Changing a nanobody against a salmonid S100 protein

The target is Protein S100 from Salmoninae: MAQPTPLEASLGALIMTFHKHAGSGDAKTLNKKELTNLIKAELPNIAGKGGPKVDDLMTMLDQDADGSVDFKEYITLIGSLAYACNCALVKSM

The starting binder is a nanobody of 122 residues: QVQLVESGGGSVQPGGSLRLSCVVSGYSIIFVRNGWFRQVPGKGLEWVSGIWIANGITYYADSVKGRFTISQDNAKNTVYLQMNSLKPEDTAMYYCAALAFSTDDLGLASYWGKGTQVTVSS

Computed backbone of the complex, before any changes:
């Protein structure tokens, strides 16, 4: 079996991280508490720096009709963070 | 430091329109998401609308869908909330908020404006 490339492994990790924190039921969405826990557990070096508590951050991510975050919104957040990190990297060059 | 300054609030009759503006500024800051929230005295904060800065995708609370439109003008660092068909129930203090990444300390944080009052009454 061929080994996944680093990028393929990274995509897998993103997907698995979402489902690790998605709660009971159909595991298709993260509620605010689950998303907060995901950010704190998986992105601790980014969360909470330079600003308000993480709970306040999650208020900003509200929400489609039922107050939860689907996979598309989760990936949008991750992509926005990656973009921001890249902007910071380019500035330091 | 990050500053969010709202304007455009005021008094209007039912059925009228207002356009709120939020001028966003900050050194060493990348904006991720902006949004509008509102608060009626004695009640909790209610989310109204949001926009992802990178791709322009917008979201609305059910109570304002079809009446309110959030938009952005990146050249002016400004986020707008166009409020049409206003109802007395829309009376509230409206706050602009941002989720932003600080490039100085590599952290994600939220920021809030001081609010602008919207009053809908006869």
């Amino acid at each position: 079996m061929a080994q996944p490339t680093p990028l393929e492994a990274s995509l897998g990790a993103l997907i698995m991280t979402f489902h690790k924190h998605a709660g009971s039921g159909d595991a298709k969405t993260l509620n605010k508490k689950e998303l907060t826990n995901l950010i704190k557990a998986e992105l601790p070096n980014i969360a909470g720096k330079g600003g308000p508590k993480v709970d306040d951050l999650m208020t900003m991510l509200d929400q489609d009709a039922d107050g939860s975050v689907d996979f598309k919104e989760y990936i949008t957040l991750i992509g926005s963070l990656a973009y921001a990190c890249n902007c910071a990297l380019v500035k330091s060059m | 430091q990050v500053q969010l300054v709202e304007s455009g609030g005021g008094s209007v009759q039912p059925g009228g329109s207002l356009r709120l503006s939020c001028v966003v500024s900050g050194y060493s800051i990348i904006f991720v998401r902006n949004g509008w929230f509102r608060q009626v005295p004695g009640k909790g904060l209610e989310w109204v609308s949001g926009i992802w800065i990178a791709n322009g995708i917008t979201y609305y609370a059910d109570s304002v869908k079809g009446r309110f439109t959030i938009s952005q003008d990146n050249a002016k660092n400004t986020v707008y909330l166009q409020m049409n068909s206003l109802k007395p129930e829309d009376t509230a203090m409206y706050y602009c908020a941002a989720l932003a990444f600080s490039t100085d300390d590599l952290g994600l944080a939220s920021y809030w404006g001081k609010g602008t009052q919207v009053t809908v009454s006869s």

The site is mostly helical, spanning target residues from Asn45 to Gln63 and from Glu73 to Lys91. Numbering is sequential along each chain, with no antibody scheme applied, and residues belong to the binder unless marked as the target's. Every structure and binding effect here is computed, not measured. Each variant is made from the incumbent, the best design so far. The first incumbent is the starting design, which has no reliable placement on the target.

1. True or false: lysine in place of Arg33, serine in place of Trp52 and tryptophan in place of Ser110 together strengthen predicted binding? False; it gets weaker. The changes touch all three binding loops (CDRs), but neither design docks convincingly, so contacts cannot explain the loss.

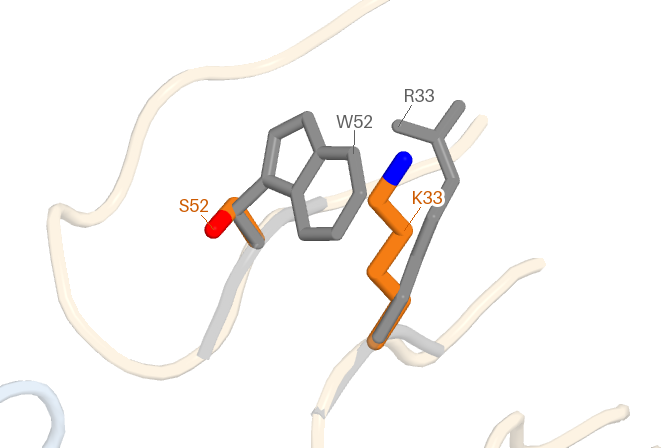
Lys33 and Ser52 appear with the old binder laid onto the new pose, old side chains gray and new ones orange, while target residues, blue elsewhere, are too distant to draw. In every panel, a dashed line is a polar contact in that particular model; the text counts only contacts that most of the models share.

2. Is leucine in place of Thr103 likely to hurt the interaction? Yes, it is predicted to hurt. This CDR3 position trades a small polar side chain for a larger hydrophobic one. With both placements uncertain, the cause stays open.

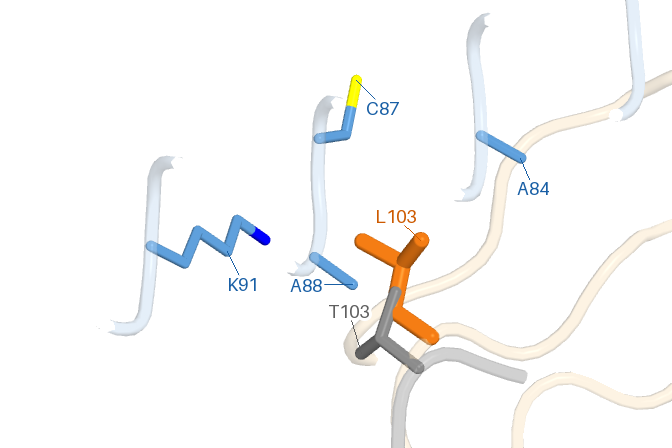
Leucine in place of Thr103, with target Ala84, Cys87, Ala88 and Lys91.

3. Does leucine in place of Ala54 sacrifice binding strength? No, predicted strength improves. The binder now takes a defined pose, with Leu54 of CDR2 resting against target Tyr83. The longer side chain plausibly supplies a hydrophobic contact beyond alanine's reach. This variant becomes the incumbent.

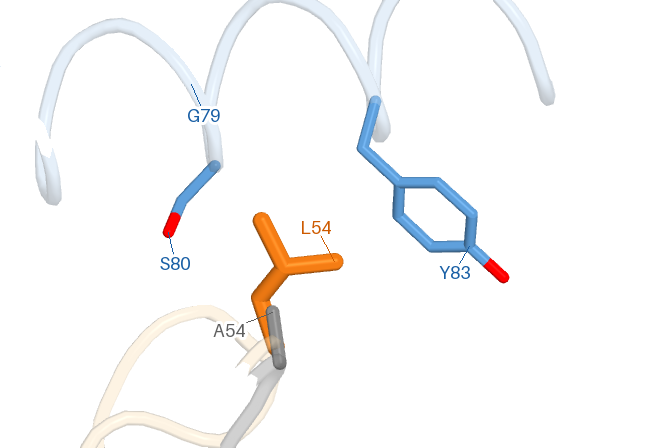
Leucine in place of Ala54, with target Gly79, Ser80 and Tyr83.

4. Would isoleucine in place of Leu54 make a stronger or a weaker candidate? Weaker, the prediction suggests. The pose that sets leucine against target Tyr83 becomes uncertain. Isoleucine has the same size but branches nearer the backbone, so shape seems to matter here.

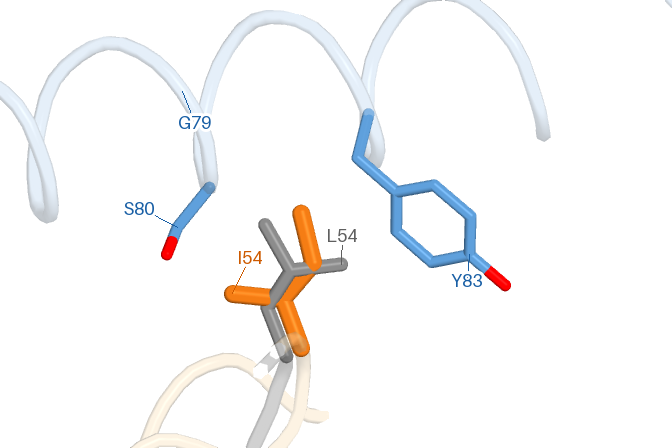
Isoleucine in place of Leu54, with target Gly79, Ser80 and Tyr83.

5. Do histidine in place of Asn34, leucine in place of Phe101 and glutamate in place of Gly107 make a better or a worse binder? A far worse one is predicted, with no settled pose. In the incumbent, Phe101 lies against target Ile46, Ala84 and Cys85, while Asn34 grazes target Met60 and Gly107 grazes target Ile46. Losing the ring or adding charge near hydrophobic residues could each be costly.

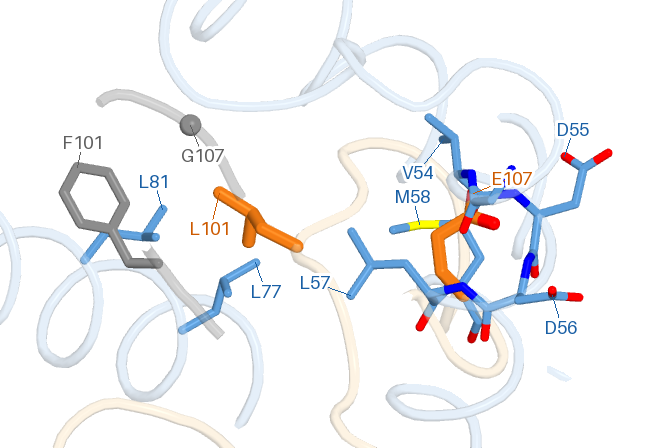
Leu101 and Glu107, laid onto the earlier pose, with target Lys53 through Met58, Leu77 and Leu81.

6. Would you expect valine in place of Ile30, tyrosine in place of Phe101 and isoleucine in place of Leu106 to loosen the binder's hold? Yes, the modelled hold loosens, and docking becomes unreliable. Ile30 ordinarily meets target Tyr83, Ala84 and Cys87, and Leu106 brushes target Asn45, Ile46 and Ala88. Valine may cover less surface, or tyrosine's hydroxyl may fit Phe101's nonpolar patch poorly; the effects cannot be separated.

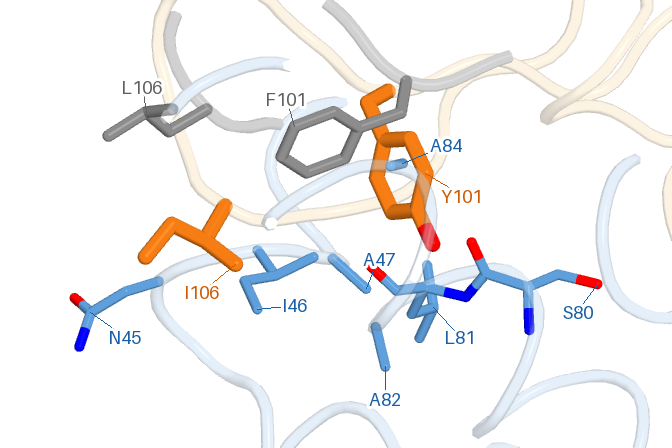
Tyr101 and Ile106, laid onto the earlier pose, with target residues including Asn45, Ile46, Leu81 and Ala84.

7. True or false: lysine in place of Arg33, alone, strengthens predicted binding? False; it is essentially unchanged. Both CDR1 residues hydrogen-bond to the backbone of target Met60. Lysine gives up arginine's salt bridge to target Glu73 and its packing with target Met60 and Leu61, meeting target Gln63 instead. Ser28 gains a hydrogen bond to target Lys91, while Leu108 leaves target Leu57. These shifts may cancel, and the incumbent stays.

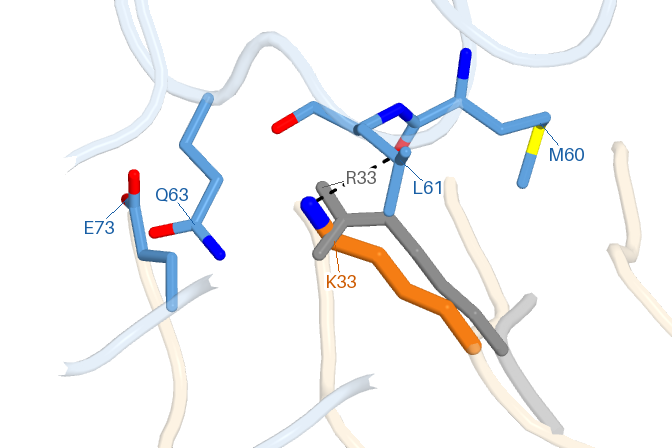
Lysine in place of Arg33, with target Met60, Leu61, Gln63 and Glu73.

8. Is glutamate in place of Leu108 likely to hurt the interaction? Yes, the predicted harm is large. Leu108 of CDR3 nestles among target Ile46, Ala47, Leu57 and Leu81, and shares a backbone hydrogen bond with that Ile46. The variant has no dependable pose, probably because burying a charge there is expensive.

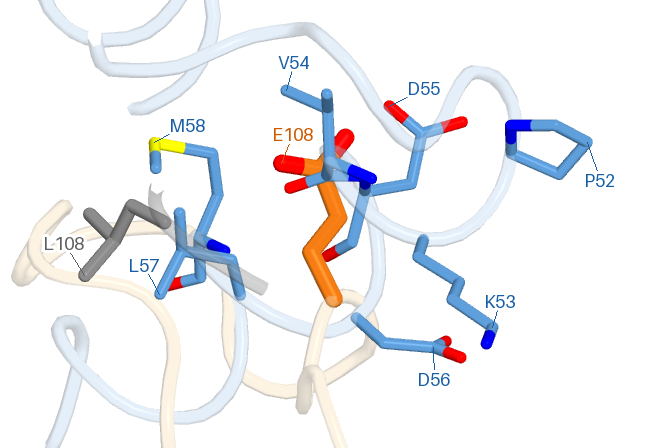
Glutamate in place of Leu108, laid onto the earlier pose, with target Pro52 through Met58.

9. Does glutamine in place of Asn55 sacrifice binding strength? Yes, much of the predicted strength goes, along with a clear pose. Asn55 only skims target Thr76, so its contacts do not explain so large a loss. It may help shape CDR2.

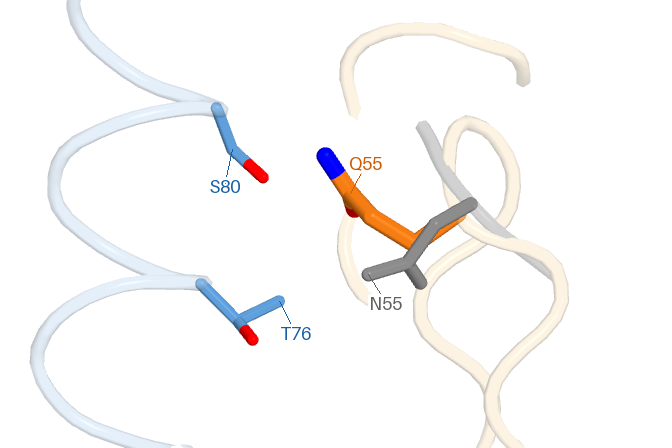
Glutamine in place of Asn55, laid onto the earlier pose, with target Thr76 and Ser80.

10. Would tryptophan in place of Arg33 make a stronger or a weaker candidate? Far weaker, by prediction. Arginine reaches both the backbone of target Met60 and the charge of target Glu73, whereas the variant cannot be placed reliably. A rigid, neutral ring seems a poor substitute for a flexible, positive chain.

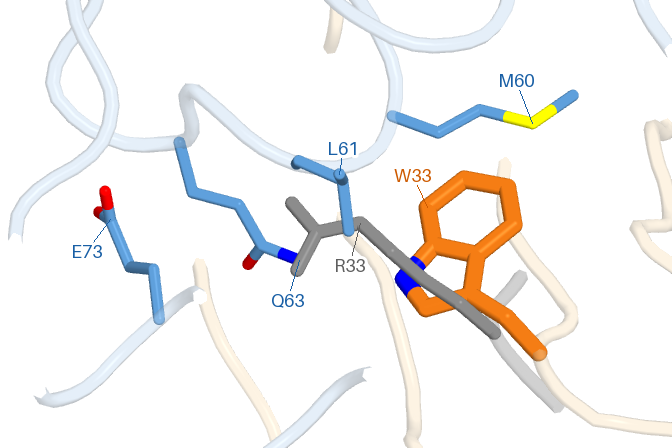
Tryptophan in place of Arg33, with target Met60, Leu61, Gln63 and Glu73.

11. Does tyrosine in place of Arg33 make a better or a worse binder? A far worse one, as computed, again without a trustworthy pose. Tyrosine can donate a hydrogen bond but cannot form arginine's salt bridge with target Glu73, and its ring may fit badly.

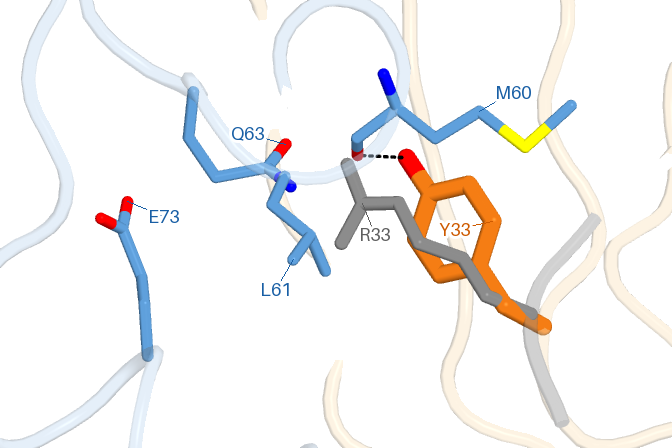
Tyrosine in place of Arg33, with target Met60, Leu61, Gln63 and Glu73.

12. Would you expect methionine in place of Ile30, isoleucine in place of Val32 and histidine in place of Gly107 to loosen the hold? No, the modelled hold tightens. Met30 keeps the contacts with target Tyr83, Ala84 and Cys87, and Ile32 the one with target Ser80. His107 settles against target Gly50, where glycine only grazes target Ile46. Leu99, Leu108 and Ser110 all gain target Pro52, although Leu108 loses target Leu57. A closer fit of CDR3 to this target loop may explain the gain, but no single change can claim it. All three carry forward.

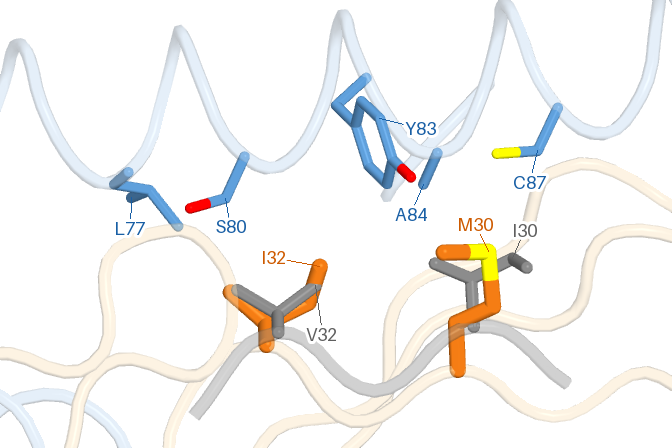
Met30 and Ile32, with target Leu77, Ser80, Tyr83, Ala84 and Cys87.

13. True or false: threonine in place of Tyr59 strengthens predicted binding? False; it gets weaker. The CDR2 tyrosine leans on target Gln63, which threonine hardly reaches. Leu99 and Leu108 also leave target Pro52, and Trp112 loses its hydrogen bond to target Asp56. New contacts with target Ile46, Lys72 and Thr76 apparently do not compensate.

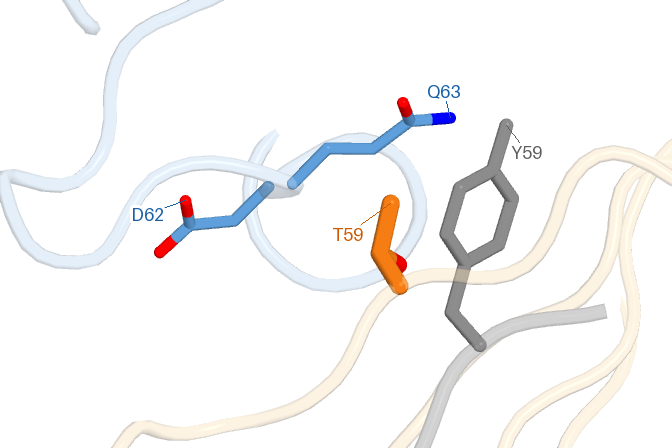
Threonine in place of Tyr59, with target Asp62 and Gln63.

14. Is isoleucine in place of Tyr59 likely to hurt the interaction? Yes, it is predicted to hurt. Isoleucine still meets target Gln63, while packing against target Met60 passes from Arg33 to Ser110. The contacts give no clear cause, though a flat ring may suit this position better than a branched chain.

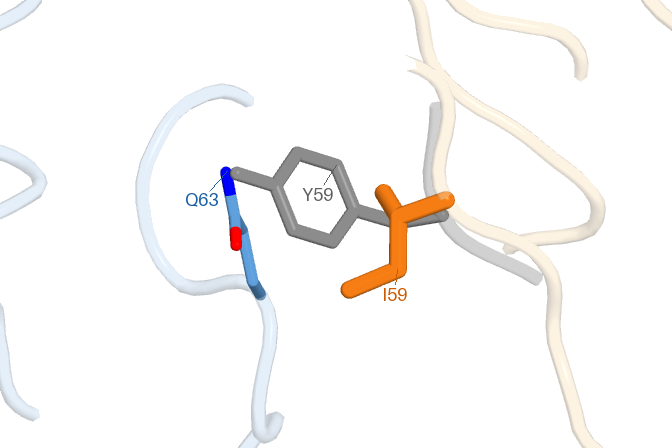
Isoleucine in place of Tyr59, with target Gln63.

15. Does lysine in place of Gly35 sacrifice binding strength? No, predicted strength improves. Glycine makes no lasting target contact, whereas lysine lies along target Met60 and hydrogen-bonds to the backbone of target Thr59. Leu108 also gains target Ala47. Both lysine's hydrocarbon stem and its amino tip seem useful, and Lys35 joins the incumbent.

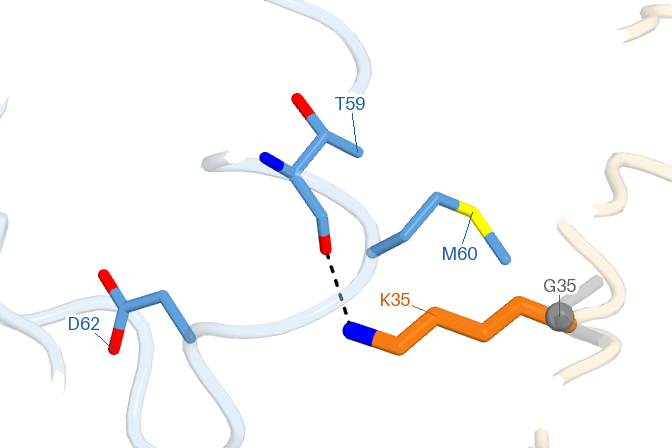
Lysine in place of Gly35, with target Thr59, Met60 and Asp62.

16. Would proline in place of Ser28 make a stronger or a weaker candidate? Far weaker, the prediction suggests, with its placement unresolved. In the incumbent, Ser28 hydrogen-bonds to target Lys91. Proline lacks the hydroxyl and restricts the backbone, so it may both remove that bond and distort CDR1.

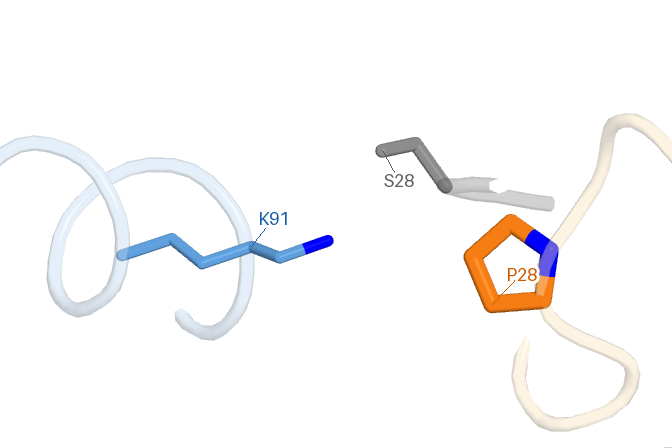
Proline in place of Ser28, laid onto the earlier pose, with target Lys91.

17. Does lysine in place of Arg33 make the present incumbent a better or a worse binder? A better one, as computed. Here arginine lacks the salt bridge to target Glu73. Lysine forms it while keeping the packing and backbone hydrogen bond with target Met60 and the hydrogen bond to target Gln63. The same change is neutral in variant 7, so its value appears to depend on the changes adopted since. Lys33 carries forward.

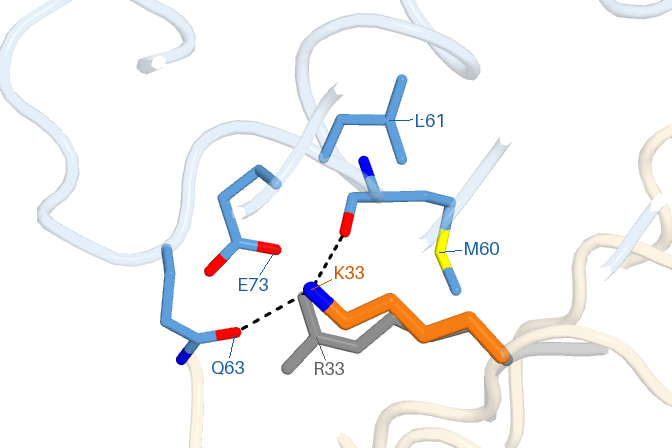
Lysine in place of Arg33, with target Met60, Leu61, Gln63 and Glu73.

18. Would you expect methionine in place of Lys33, tryptophan in place of Leu106 and tyrosine in place of His107 to loosen the hold? Yes, the modelled hold loosens greatly. Met33 still touches target Met60 but loses all of lysine's polar bonds. Tyr107 merely brushes target Ile46, giving up histidine's contact with target Gly50 and hydrogen bond to the backbone of target Lys49. These losses probably outweigh Trp106's new packing against target Cys85, Ala88 and Leu89, though no change is tested alone.

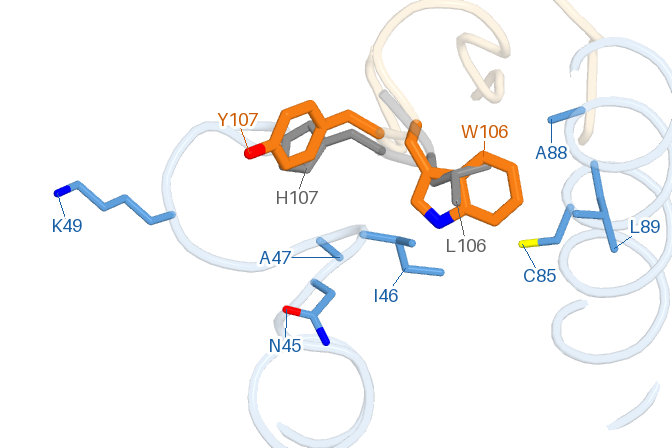
Tyr107 and Trp106, with target residues including Ile46, Lys49, Cys85, Ala88 and Leu89.

The best design is variant 17, which carries Met30, Ile32, Lys33, Lys35, Leu54 and His107. It has a confidently modelled interface and is predicted to bind far better than the start.

Its sequence is: QVQLVESGGGSVQPGGSLRLSCVVSGYSIMFIKNKWFRQVPGKGLEWVSGIWILNGITYYADSVKGRFTISQDNAKNTVYLQMNSLKPEDTAMYYCAALAFSTDDLHLASYWGKGTQVTVSS

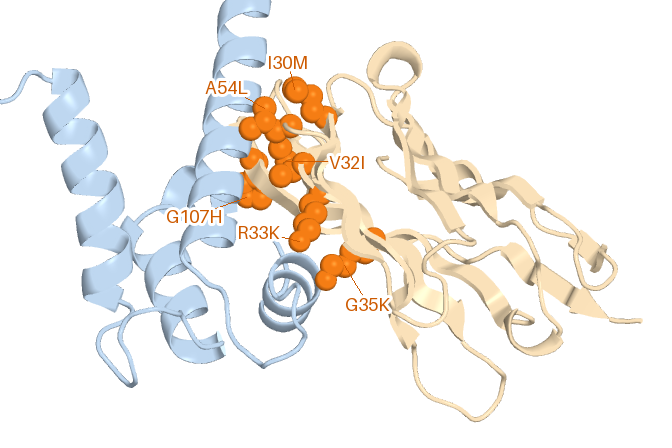
The whole final complex, with the target pale blue, the binder pale orange and side chains that differ from the start as orange spheres.

The predictions favor well-shaped hydrophobic side chains along the target helix that runs through Tyr83: leucine at binder position 54, accompanied by Met30, Ile32, Trp52 and Phe101, whose separate contributions are untested. In CDR3, they favor nonpolar Leu108, which joins Leu99 and His107 in covering the target's stretch from Ile46 to Pro52.

Near target Thr59, Met60 and Glu73, they favor flexible, positive side chains, with lysine the best tried at positions 33 and 35. They also favor keeping Tyr59 against target Gln63, Ser28 beside target Lys91, and Asn55 despite its light contact. They argue against aromatic rings at 33, a negative charge at 108, proline at 28, glutamine at 55, and side chains that branch close to the backbone at 54 or 59.